# Mutating a minibinder against growth inhibitor PemK

The target was the growth inhibitor PemK from Gammaproteobacteria.

Target sequence: MEDVPDALPGALPGALPSPGDIVWCHFPNANPKDKTMKERPALVLSVMDETDPPRLRVAYGTTQKPRPVGRGQFLISRPAHLLQAGLADETRFSLTNVVVLDYTEHWFYPAPLAGGLRAATPKMGVLPAECMKDLERAAGEARLIPKK

Starting minibinder sequence: MSEEEIRKILLEKAEKFIDENAEYLKEKFGADKKAVVEKLFTMFGGTALDAVLYKENEDGNEDKVAYVTVYADPEDVEDANIMLSYHPPEPKR

Predicted complex (target, then binder):
Amino acid sequence: MEDVPDALPGALPGALPSPGDIVWCHFPNANPKDKTMKERPALVLSVMDETDPPRLRVAYGTTQKPRPVGRGQFLISRPAHLLQAGLADETRFSLTNVVVLDYTEHWFYPAPLAGGLRAATPKMGVLPAECMKDLERAAGEARLIPKK
Amino acid sequence: MSEEEIRKILLEKAEKFIDENAEYLKEKFGADKKAVVEKLFTMFGGTALDAVLYKENEDGNEDKVAYVTVYADPEDVEDANIMLSYHPPEPKR
């Protein structure tokens, strides 16, 4: 207790998210001229807990025009699934839009809750087990295969 | 199959992909160099390995820019999948 861990400025305290968690994070603009600050839900695919700060590999979701669902994408749409994932609206995740981010307050923010409230951590919920086949299909569709 | 045999197969696939797609990776990420992270990890319930791609910046230093992840069902490692992920620089204050 006497020693504070050697955390970099902006490091998040508390437990790391796990693979399968849905988290609230910053979405970097693809166009460097676009200065808009965007935040999106993201599905945690893997966790790199041996770095300081730790890193998360995430697939971003979007609630804007979530249909139709394209190659390498899947949709969470059923109300029970949305509740478990901590999502307010139908959300499409893309396995072709994957990033590795430092688990710091620069990238991950307290999750939004109903009534304008915020959670203590970035975690929104978890990917429902019923959605795992869709995730695996989308990941397979997004895979990069060498020609021939 | 042993962990070492799995690592060898995934490593060969990562290196082949990077060699065969070097121009694409340079165009997309500016990637000049690679290094393999030899520790296997779990992704999608299977076994995975990362190759980290680096760009030489104007200072002569090397910045991480992307990951080539090779992952497979441990019962079928020859049918491995490849995923790219971007490593953005941390925003400055």

All structures and outcomes here were computed, and none was measured in an experiment.

## Trial 1: serine 85 to methionine

Mutating the binder's serine 85 to methionine was predicted to impair binding severely. This strand serine had hydrogen-bonded to the target's Arg57 and touched Val98. Methionine lay against both and reached Val100, but the hydrogen bond disappeared and the binder shifted. The site probably suited a small, polar side chain.

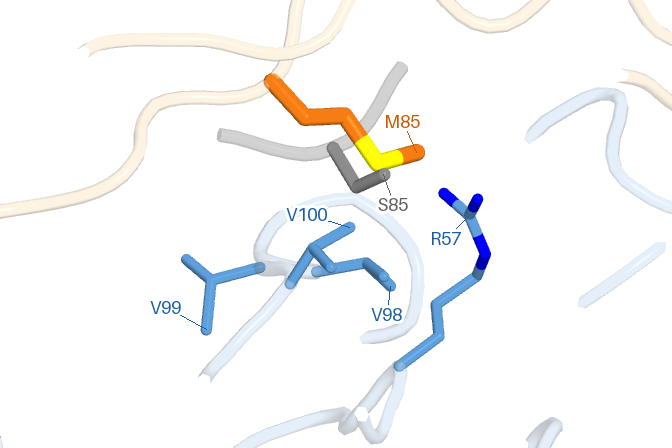
Serine 85 to methionine beside Arg57, Val98 and Val100, with the old side chain gray, the new one orange and target residues blue. Here and below, any dashes link polar atoms that lie close in one sampled model; a bond that most other predictions lack is treated as absent in the text.

## Trial 2: histidine 87 to lysine

Changing histidine 87 to lysine gave a predicted gain. In this binder loop, histidine had rested against the target's Arg55, whereas lysine only grazed Val100. Elsewhere, the binder's Phe17 and Ile82 left the target's Leu144, while Phe17 and Tyr24 met its Ile145. These contacts did not clearly explain the gain. The variant became the best design so far, and Lys87 was carried forward.

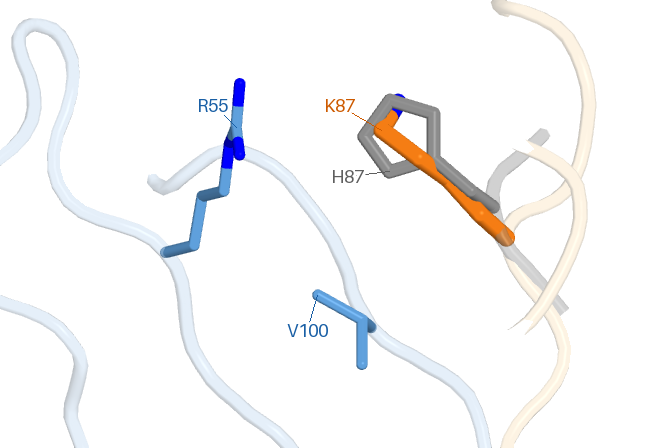
Histidine 87 to lysine, with the target's Arg55 and Val100.

## Trial 3: leucine 49 to phenylalanine, tyrosine 86 to isoleucine

Together, leucine 49 to phenylalanine and tyrosine 86 to isoleucine brought a large predicted loss. Neither residue at binder position 49 touched the target consistently. Ile86 kept the backbone hydrogen bonds to the target's Val98 and Val100 but lost tyrosine's packing against Val99, and the binder's Met83 left the target's Leu45. Thinner packing or crowding within the binder could have been responsible.

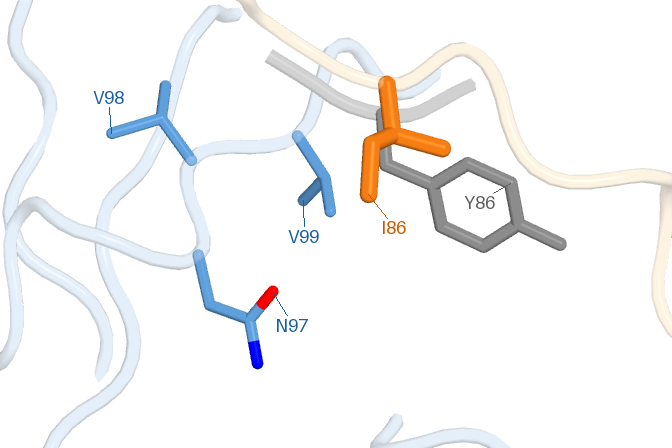
Tyrosine 86 to isoleucine, with the target's Asn97, Val98 and Val99.

## Trial 4: tyrosine 67 to methionine, asparagine 81 to tryptophan

Pairing tyrosine 67 to methionine with asparagine 81 to tryptophan was predicted to destabilize the complex greatly. Both sat on binder strands, where Tyr67 had covered the target's Val100 and Asn81 had hydrogen-bonded to its Arg143. The variant could not be placed reliably on the target, so its contacts were unknown.

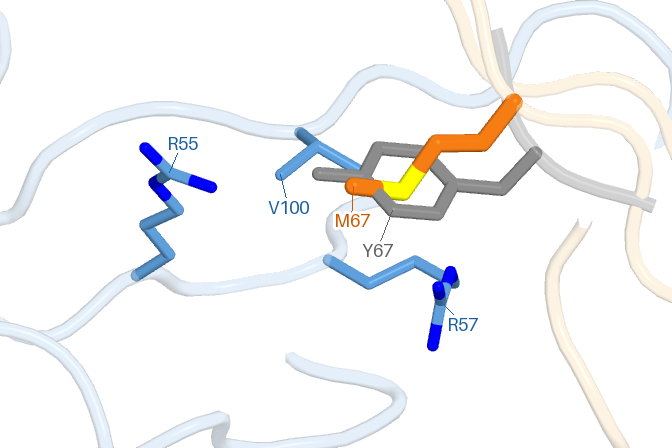
Tyrosine 67 to methionine, with the target's Arg55, Arg57 and Val100.

## Trial 5: lysine 39 to histidine, proline 88 to lysine

The loop mutations lysine 39 to histidine and proline 88 to lysine were predicted to impair binding sharply. Mostly uncharged, histidine did not preserve the salt bridge to the target's Glu50. Lys88 retained proline's contacts with the target's Val99, Leu101 and Trp107 and added a backbone hydrogen bond to Val100. The lost charge pair or proline's lost rigidity may have outweighed that addition.

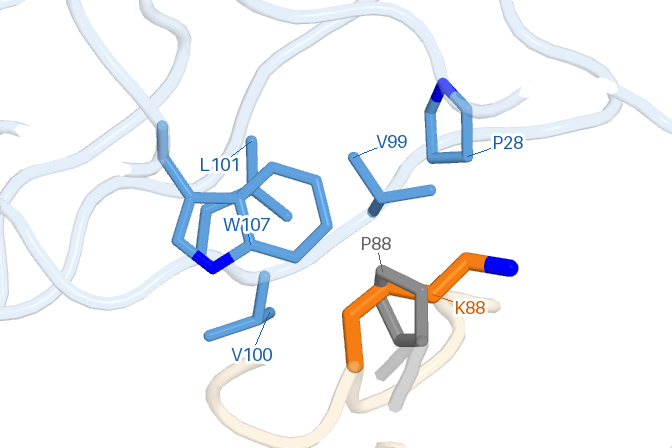
Proline 88 to lysine, with the target's Val99, Val100, Leu101 and Trp107.

## Trial 6: asparagine 21 to tyrosine

Replacing asparagine 21 with tyrosine left predicted binding essentially unchanged. On the binder's first helix, asparagine had only brushed the target's Ile145, while the larger ring settled against it. Extra packing here apparently added little, and the mutation was not kept.

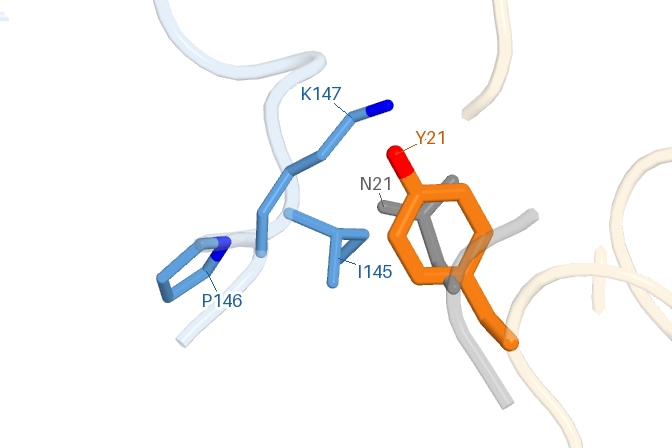
Asparagine 21 to tyrosine, with the target's Ile145, Pro146 and Lys147.

## Trial 7: methionine 83 to alanine

A large predicted loss followed the mutation of methionine 83 to alanine. Methionine had reached from a binder strand to the target's Leu45 and Val98. Alanine merely skimmed Leu144, probably leaving that hydrophobic patch unfilled. The binder's Phe17 and Tyr24 also lost touch with the target's Ile145.

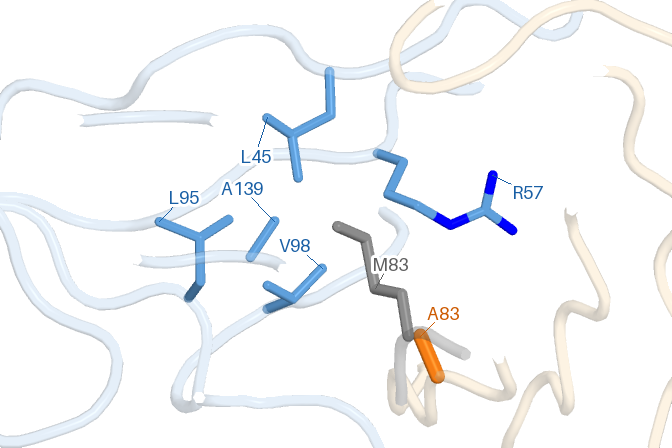
Methionine 83 to alanine, with the target's Leu45, Leu95 and Val98.

## Trial 8: serine 85 to glutamate

Serine 85 to glutamate was predicted to destabilize the complex severely. Glutamate might in principle have replaced serine's hydrogen bond to the target's Arg57 with a salt bridge, but no dependable binding arrangement emerged. Both a nonpolar and an acidic replacement had now fared badly, suggesting little room for anything longer than serine.

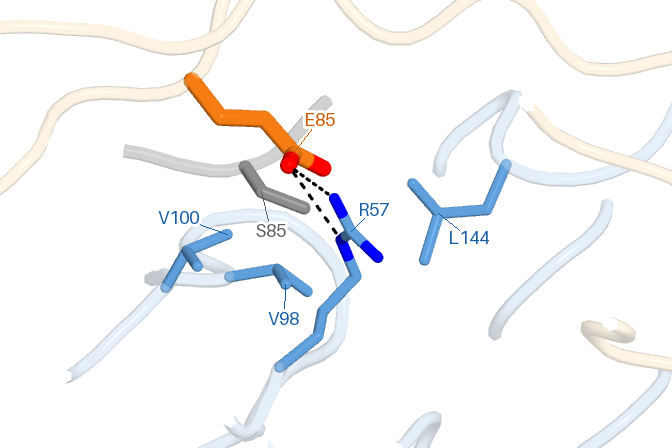
Serine 85 to glutamate, with the target's Arg57, Val98 and Val100.

## Trial 9: phenylalanine 41 to asparagine, glutamate 90 to serine

Combining phenylalanine 41 to asparagine with glutamate 90 to serine produced a steep predicted loss. The binder's Phe41 had lain against the target's Ser46, while asparagine instead met Pro19 and formed a backbone hydrogen bond with Val47. Ser90 removed an unfavorable charge near the target's Asp102 but gave up glutamate's hydrogen bond to Trp107. The effects of the two mutations could not be separated.

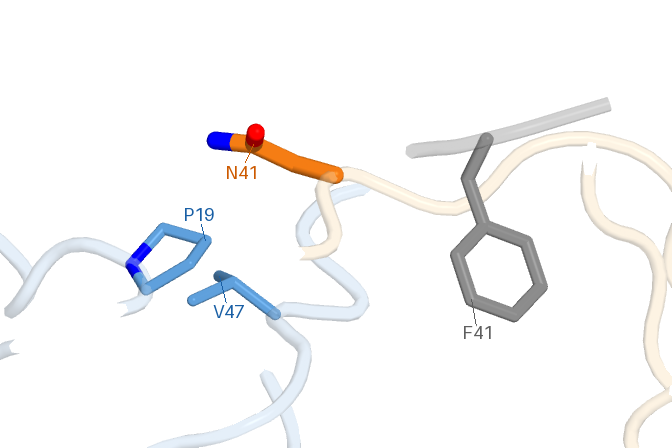
Phenylalanine 41 to asparagine by the target's Pro19 and Val47, with the old binder overlaid on the new pose.

## Trial 10: phenylalanine 17 to valine, proline 89 to tyrosine

Phenylalanine 17 to valine, made with proline 89 to tyrosine, was predicted to impair binding greatly. The binder's helical Phe17 had packed against the target's Ile145, and its Pro89 had lightly touched Trp107. The variant's position was too uncertain to read contacts, though shrinking a hydrophobic residue or loosening the loop could each have hurt.

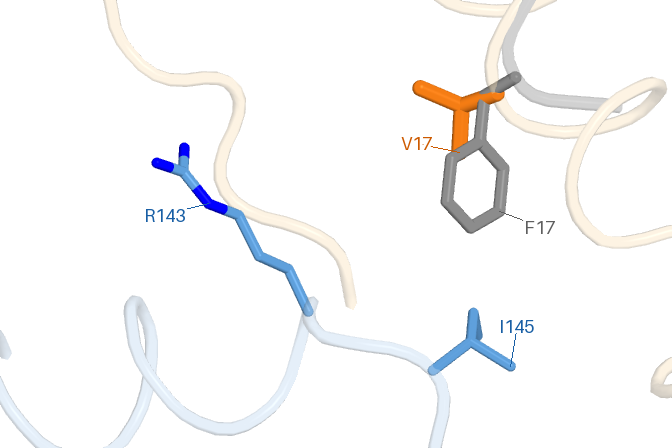
Phenylalanine 17 to valine by the target's Arg143 and Ile145, with the variant overlaid on the earlier pose.

## Trial 11: aspartate 50 to glutamate, tyrosine 67 to arginine

Mutating aspartate 50 to glutamate and tyrosine 67 to arginine caused a large predicted loss. The binder's Asp50 had formed a salt bridge with the target's Arg57, and Tyr67 had packed against Val100. No reliable placement was found. Glutamate may have been too long, or the new arginine may have been repelled by the target's Arg55 and Arg57.

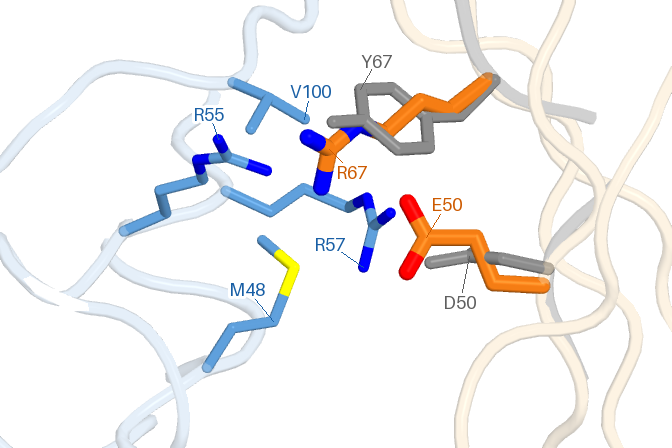
Aspartate 50 to glutamate and tyrosine 67 to arginine by the target's Arg55, Arg57 and Val100, overlaid on the earlier pose.

## Trial 12: methionine 83 to glutamine

Exchanging methionine 83 for glutamine was predicted to destabilize the complex markedly. Though similar in length, glutamine lost the packing against the target's Leu45 and Val98 and found no steady partner. Taken with alanine, this suggested that the position needed both reach and hydrophobic character.

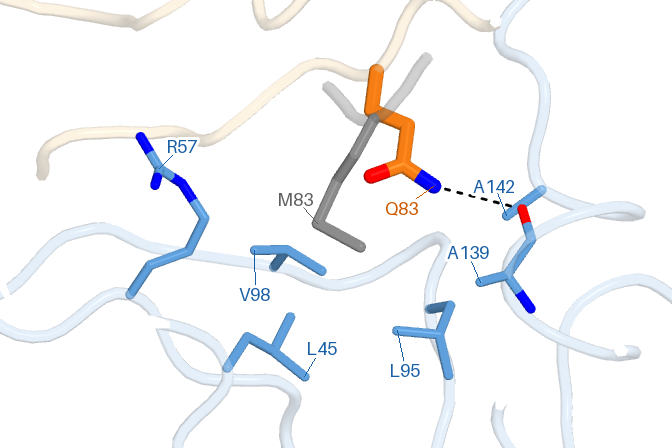
Methionine 83 to glutamine, with the target's Leu45, Leu95 and Val98.

## Trial 13: tyrosine 67 to valine

On its own, tyrosine 67 to valine gave a large predicted loss. Tyrosine had packed against the target's Val100, but the valine variant had no trustworthy bound arrangement. A small hydrophobic residue seemed insufficient here, and the earlier paired mutations might have suffered from losing this tyrosine too.

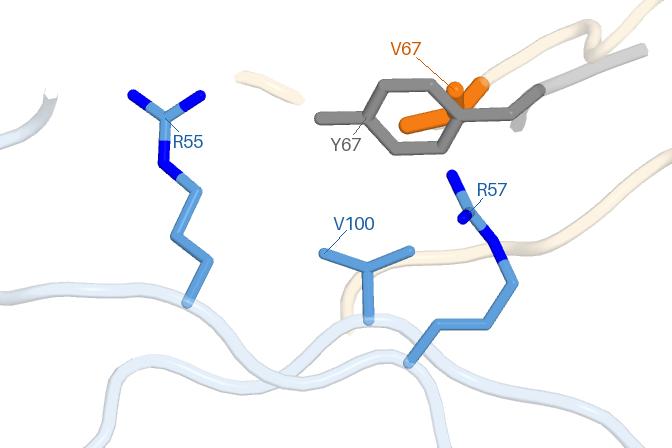
Tyrosine 67 to valine, with the target's Arg55, Arg57 and Val100.

## Trial 14: tyrosine 67 to leucine

Tyrosine 67 to leucine was predicted to impair binding heavily. Leucine preserved the contact with the target's Val100, although the binder's Phe17 and Tyr24 left the target's Ile145. Touching Val100 was evidently not enough. Tyrosine's ring or hydroxyl may have mattered, since in the starting design it also packed against the target's Met48 and hydrogen-bonded to Arg55.

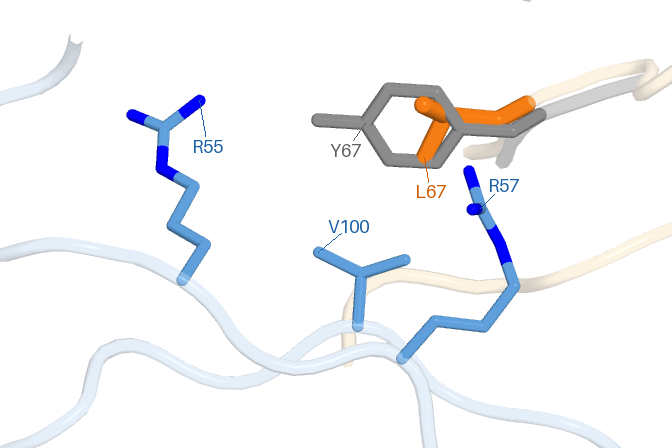
Tyrosine 67 to leucine, with the target's Arg55, Arg57 and Val100.

## Trial 15: threonine 69 to valine

Turning threonine 69 into valine led to a predicted loss, milder than the preceding ones. Valine stayed against the target's Arg57 but lacked the hydroxyl that had hydrogen-bonded to it. Because the two side chains are nearly the same shape, the missing bond was the likely cause.

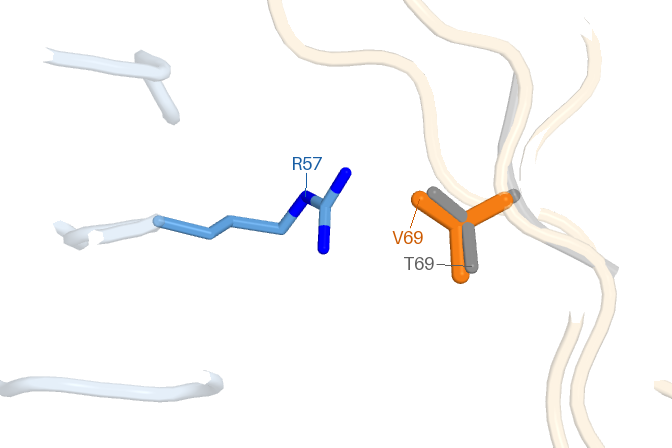
Threonine 69 to valine, with the target's Arg57.

## Trial 16: methionine 43 to leucine, lysine 64 to isoleucine

Methionine 43 to leucine, together with lysine 64 to isoleucine, was predicted to improve binding. Both sat on binder strands. Met43 had touched the target's Ser46, whereas leucine packed against the hydrophobic Leu45. Lys64 had placed a positive charge near the target's Arg55, which neutral isoleucine only grazed.

The binder's Phe44 also reached the target's Leu95, and Ile82 regained a backbone hydrogen bond with the target's Leu144. Better packing, reduced repulsion or both may have produced the gain. Both mutations were kept.

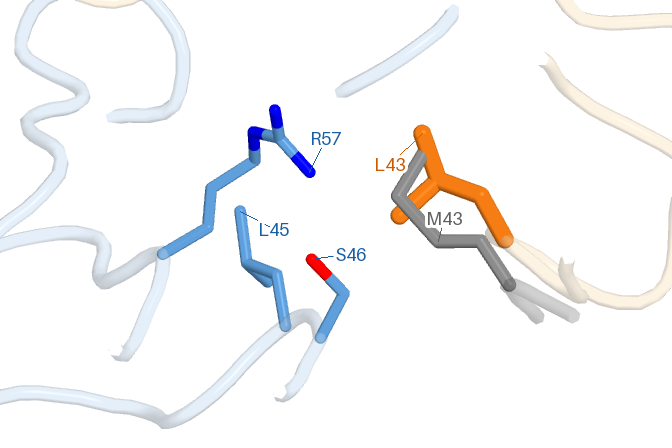
Methionine 43 to leucine, with the target's Leu45, Ser46 and Arg57.

## The final design

The best design overall carried histidine 87 to lysine, methionine 43 to leucine and lysine 64 to isoleucine. It was predicted to bind far better than the start, with a confidently modelled interface. Here Lys87, though close to the target's Arg55, formed a salt bridge with Asp102, a possible late explanation for its benefit.

Final sequence: MSEEEIRKILLEKAEKFIDENAEYLKEKFGADKKAVVEKLFTLFGGTALDAVLYKENEDGNEDIVAYVTVYADPEDVEDANIMLSYKPPEPKR

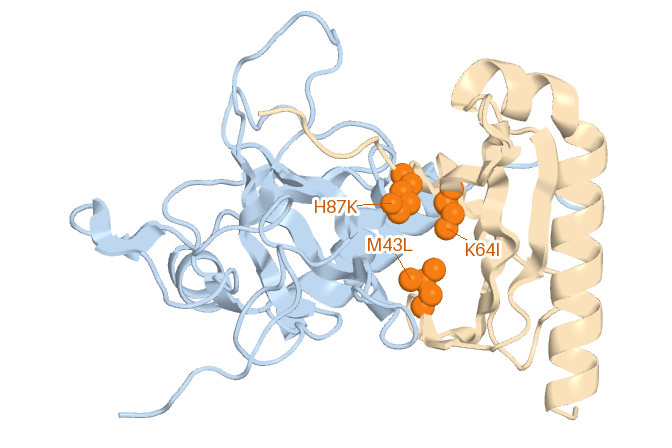
The final complex, with the target pale blue, the binder pale orange and the mutated side chains as orange spheres.

## What PemK wants from a binder

The predictions favored a binder strand paired with the target's Val98 and Val100 through the backbone of Tyr86. They also favored polar partners for the target's Arg57: the binder's Asp50 and the small hydroxyl side chains of Thr69 and Ser85. Binder position 67 preferred tyrosine, position 83 a long hydrophobic side chain such as methionine, and position 87 lysine over histidine.

Leu43 and Ile64 were favored as a pair, with Leu43 joining Phe44 against the target's Leu45. The binder's Lys39 at the target's Glu50, Phe41 at Ser46 and Pro88 at Trp107 looked worth keeping, though none was tested alone.

The predictions argued against lengthening position 85, removing the hydroxyl at 69, making 83 short or polar, or trading Tyr67 for an aliphatic residue. Avoiding positive charge at 64, beside the target's Arg55, may also help.